# Side-chain chemistry of a minibinder against bleomycin resistance protein

A protein surface that mixes charged and nonpolar groups poses a chemical problem: a binder must cover the nonpolar parts while leaving each charge either solvated or paired. The site considered here, a largely helical patch on the bleomycin resistance protein from Microbacteriaceae, is such a surface, and its partner is a 91-residue minibinder. All structures and outcomes come from computational prediction of the interface, with nothing measured in a laboratory.

Target sequence: MTASGDATTPQPDSVFFPDLVPELLVTDLAASLDFWVGLCGFTVLYDRPNEGFAYLHAGTAHLMLEQVGIGRNWVPAQLERPLGRGINFQVAVPDIAPLLERLETAEWPLFMAAETKSYETGKTRAGVAQFLVQDPDGYLVRFSSRLGATAARLRDPGDSRAVTE

Starting binder sequence: SLEQLKNAAKRLLRLARLVALLVKRGEIEDALIVVDYLEGIVENNPEVPEELRNKVMEIVNKVRSGDYTLEEIEKLKDEIEELAEEIIEMQ

Each round makes one mutation in the incumbent, the best-ranked binder so far, and compares the variant with it.

## 1. V34N

V34N, in binder helix 2, is predicted to improve binding greatly. Valine only grazes target G38, whereas asparagine packs against it and hydrogen-bonds to its backbone. Glycine leaves the main chain accessible, which plausibly suits a small amide. Elsewhere, binder E27 gains a salt bridge with target R102 and binder Y37 gains contact with G38, so the benefit may be partly indirect. N34 is carried forward.

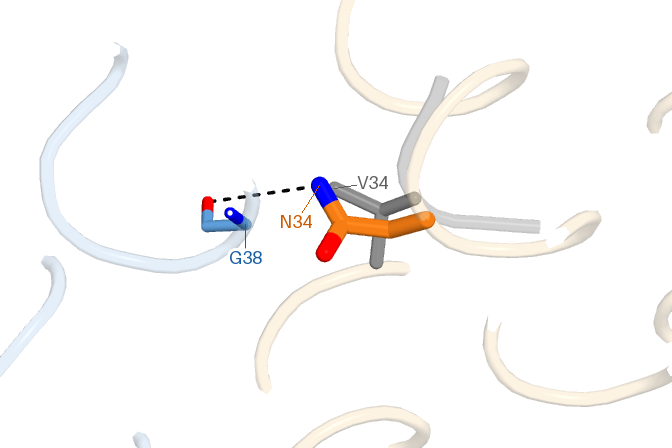
V34N beside target G38, with the old side chain in gray, the new one in orange and the target in blue. Throughout, dashed lines are the polar contacts of just the one model drawn; a bond that most other predictions lack is treated as absent in the text.

## 2. R11L

The R11L variant is computed to bind far less tightly than the incumbent. Binder R11, in helix 1, rests against target A30 and forms a salt bridge with target D34. The variant cannot be placed reliably on the target, probably because leucine has no charge to offer the aspartate. R11 stays.

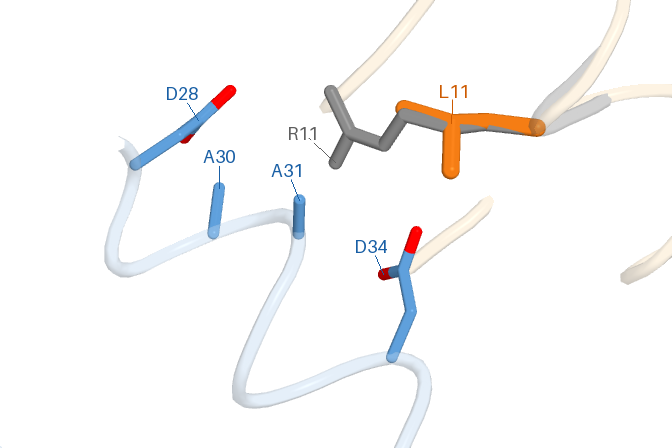
R11L overlaid on the earlier design's pose, with target D28, A30, A31 and D34.

## 3. N34S

N34S is expected to weaken the complex severely. The incumbent's asparagine both packs and hydrogen-bonds at target G38, while serine yields no dependable binding geometry. Polarity alone thus appears insufficient, and serine, like valine, may lack the amide's reach. N34 is retained.

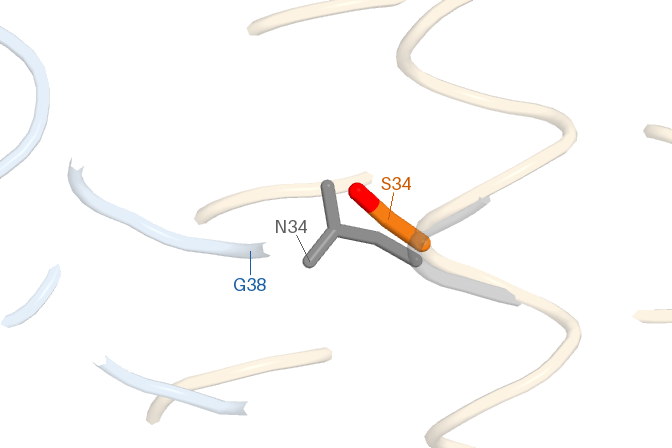
N34S overlaid on the earlier design's pose, with target G38.

## 4. L15V

With L15V, predicted binding deteriorates sharply. Leucine and valine at this helix 1 position both make only marginal contact with target D34, so the contacts do not explain the loss. The β-branched valine may suit the helix or the binder's internal packing less well. The incumbent keeps L15.

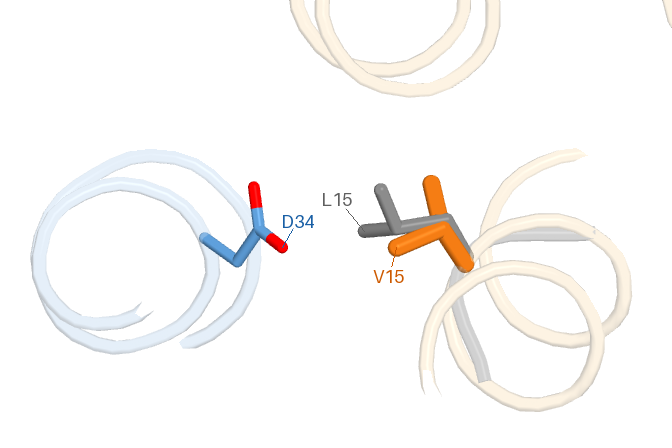
L15V beside target D34.

## 5. L18W

L18W is classed as strongly reducing modelled affinity. Binder L18, in helix 1, nestles against target G38, L39 and R102, spanning two helical segments of the site. No trustworthy complex emerges with tryptophan, whose rigid indole is probably too large for this space. L18 remains.

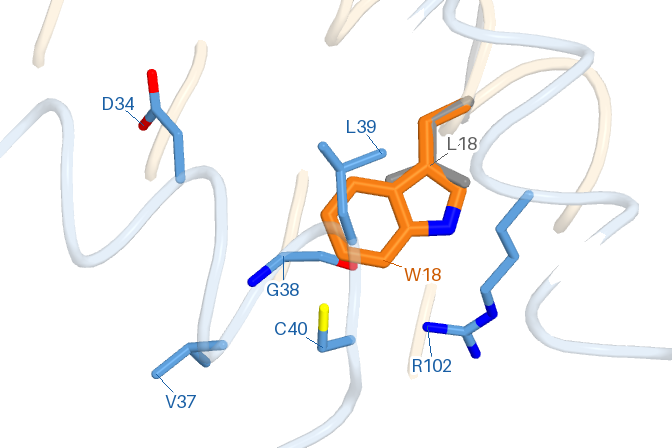
L18W overlaid on the earlier design's pose, with target residues including G38, L39 and R102.

## 6. I41K

The I41K variant is predicted to bind much less avidly than the incumbent. Binder I41, in helix 2, only brushes target D34, and the lysine variant has no well-defined placement. So slight a contact does not account for the result. Although lysine might seem a natural partner for aspartate, it may disrupt nonpolar packing within the binder. I41 is kept.

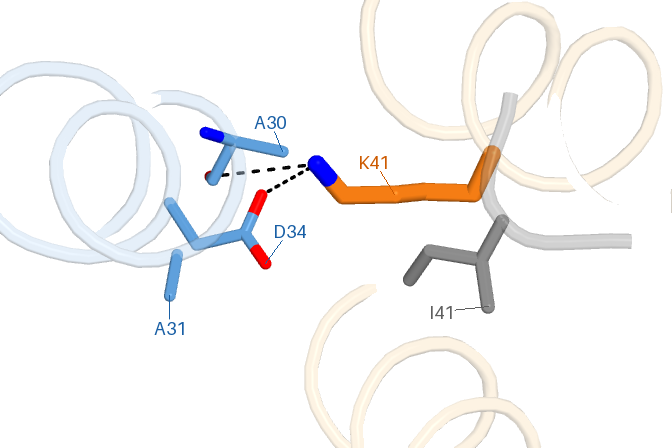
I41K with target A30, A31 and D34.

## 7. L18Y

For L18Y, the computed verdict is much worse binding. Leucine's fit against target G38, L39 and R102 gives way to an uncertain arrangement of the two proteins. Together with the tryptophan result, this suggests that the spot accepts a compact aliphatic group but not a large aromatic one. The incumbent stands.

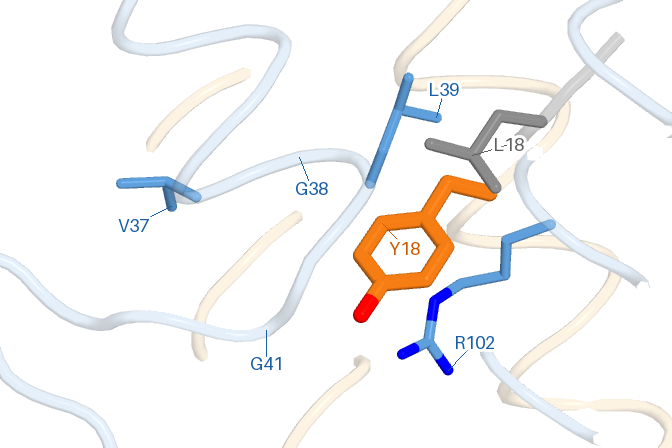
L18Y with target V37, G38, L39, G41 and R102.

## 8. Y37M

The Y37M variant is modelled to bind about as tightly as the incumbent. Binder Y37, in helix 2, lies across target L33, V37 and G38, while methionine lies against target L33 and D34. Binder N34 also loses its packing and hydrogen bond with G38. Neither the aromatic ring nor that bond therefore seems indispensable, although the new contact may offset their loss. The mutation is not carried forward.

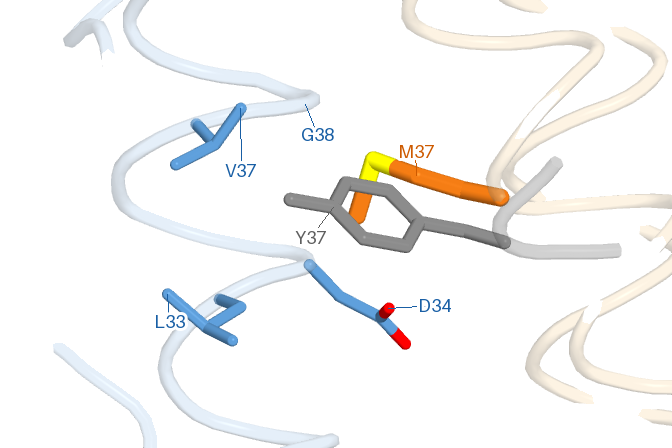
Y37M with target L33, D34, V37 and G38.

## 9. Y37V

Y37V is expected to make the complex far weaker. Where tyrosine covers target L33, V37 and G38, valine gives no reliable docking. Since methionine is tolerated, the likelier cause is valine's short, β-branched shape rather than the missing ring. The incumbent is unchanged.

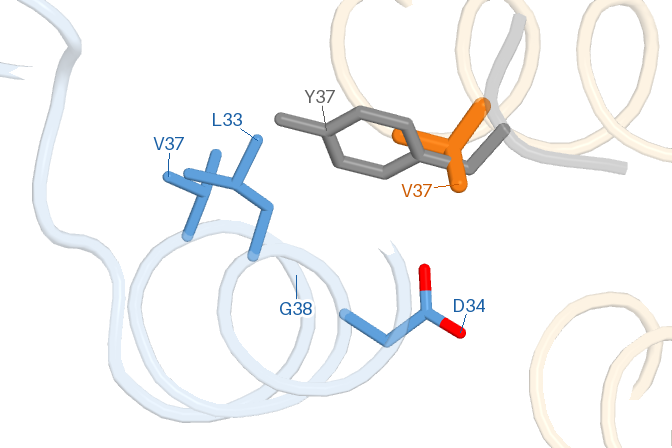
Y37V with target L33, D34, V37 and G38.

## 10. R11W

With R11W, predicted binding falls steeply. Arginine contacts target A30 and pairs with target D34, but the tryptophan variant's position on the target is unresolved. An aliphatic and an aromatic replacement both fare badly, which points to the positive charge as the important feature. R11 is again retained.

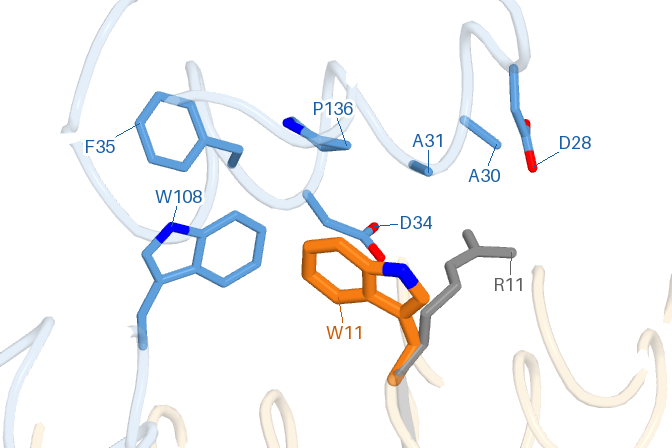
R11W overlaid on the earlier design's pose, with target residues including A30, D34 and W108.

## 11. D30P

D30P is classed as reducing computed affinity. Binder D30, in helix 2, forms a salt bridge with target R102, a residue that proline scarcely reaches. Loss of the ion pair is a reasonable explanation, and proline may also perturb the helical backbone. D30 stays.

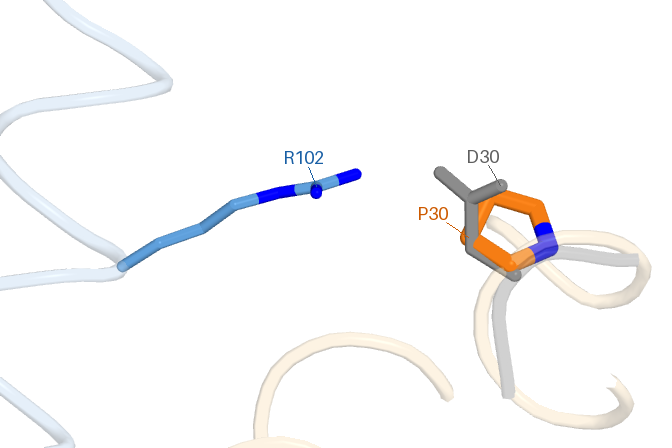
D30P beside target R102.

## 12. R25K

The R25K variant is predicted to bind more avidly than the incumbent. Binder R25, in helix 1, forms a salt bridge with target E101 but also sits near the positive charge of target R102. Lysine keeps the bridge without that close approach, so its smaller charged group probably eases repulsion. K25 joins N34 in the new incumbent.

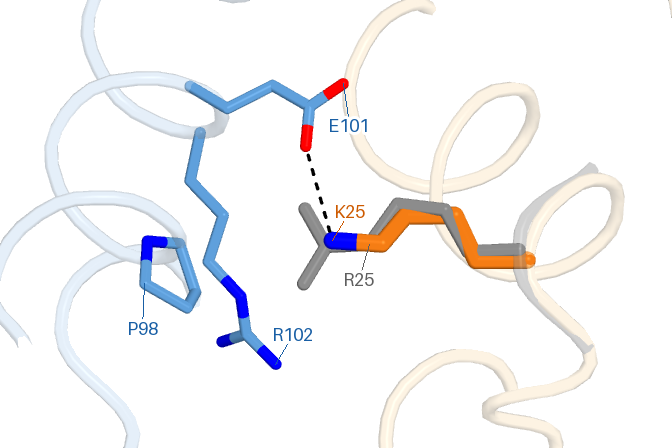
R25K with target P98, E101 and R102.

## 13. I33K

I33K greatly worsens modelled binding. Binder I33, in helix 2, makes glancing contact with target V37, whereas lysine packs against it. Closer contact need not be favorable: valine cannot compensate a charge that is partly removed from water, and the binder's own packing may also suffer. I33 is kept.

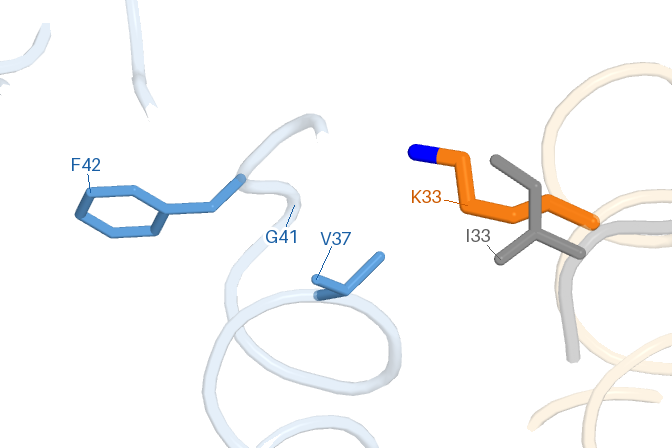
I33K with target V37, G41 and F42.

## 14. Y37L

The Y37L variant is computed to bind more tightly than the incumbent. Tyrosine's packing against target L33, V37 and G38 is replaced by light contact with target L33, D34 and G38, so local contacts alone do not explain the gain. Binder R11, however, acquires a hydrogen bond to the backbone of target A30. Leucine, smaller than tyrosine but longer and better suited to a helix than valine, may let the binder settle more favorably. L37 is carried forward.

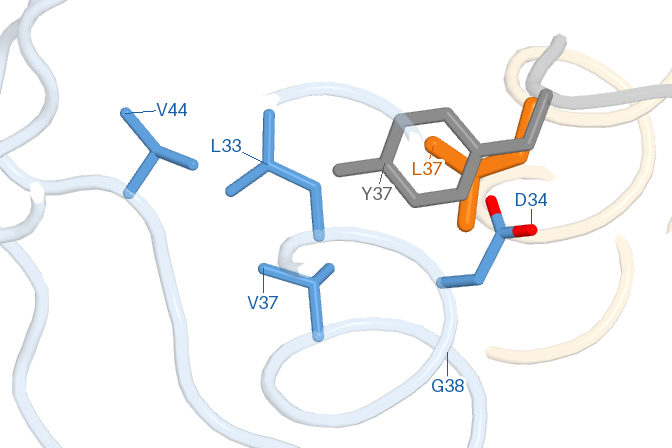
Y37L with target L33, D34, V37, G38 and V44.

## 15. L37M

L37M is expected to weaken the complex. Methionine packs against target L33, D34, V37 and G38, a patch that leucine only skims, but binder L15 loses its packing against target D34. That loss, or the cost of ordering a flexible side chain, may outweigh the added contact. The result agrees with round 8, where methionine roughly matches tyrosine. L37 remains.

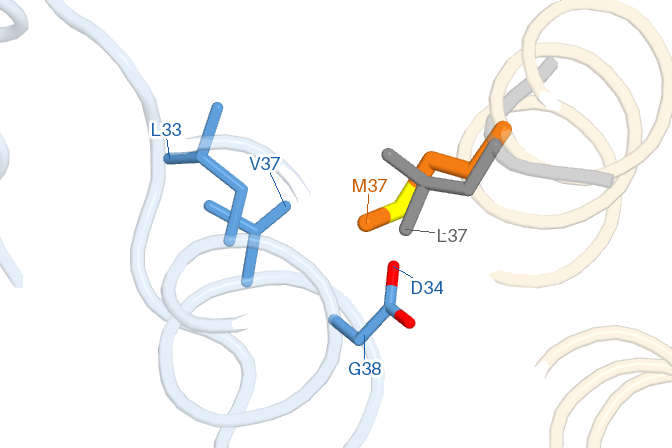
L37M with target L33, D34, V37 and G38.

## The final design and what the target favors

The best design of the series carries R25K, V34N and Y37L. It ranks far above the start in predicted binding, and its interface is modelled with confidence.

Final binder sequence: SLEQLKNAAKRLLRLARLVALLVKKGEIEDALINVDLLEGIVENNPEVPEELRNKVMEIVNKVRSGDYTLEEIEKLKDEIEELAEEIIEMQ

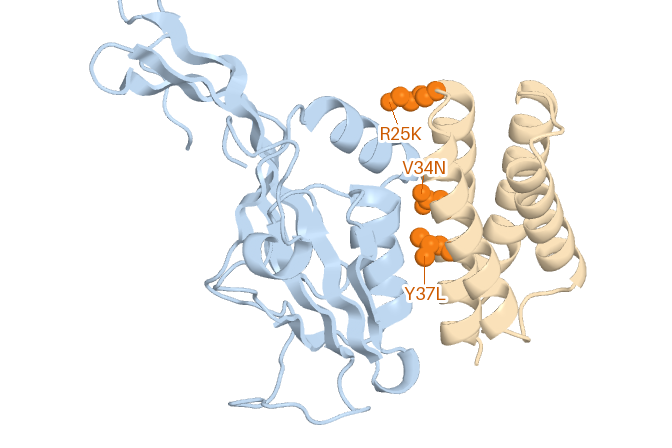
The whole final complex, with the target in pale blue, the binder in pale orange and the side chains that differ from the start as orange spheres.

The predictions favor aliphatic packing flanked by complementary charges. On binder helix 1, L18 lies against target G38, L39 and R102, and L15 against target D34. Binder R11 pairs with target D34 and hydrogen-bonds to target A30, while K25 pairs with target E101. Binder E27 and D30 supply negative charge to target R102. Binder R14 contacts target A106 and W108, R17 pairs with target E107, and L21 covers target E101, R102 and T105, although these positions, like E27, are untested by mutation.

Among the side chains compared, the predictions favor arginine at binder position 11, leucine at 15, 18 and 37, lysine at 25 and aspartate at 30. Position 34 favors asparagine, which still packs against target G38 in the final model, though without its earlier hydrogen bond. They disfavor hydrophobic replacements at 11, large aromatics at 18, valine at 15 or 37, proline at 30, serine or valine at 34, and lysine in place of isoleucine at 33 or 41, even though those isoleucines hardly meet the target.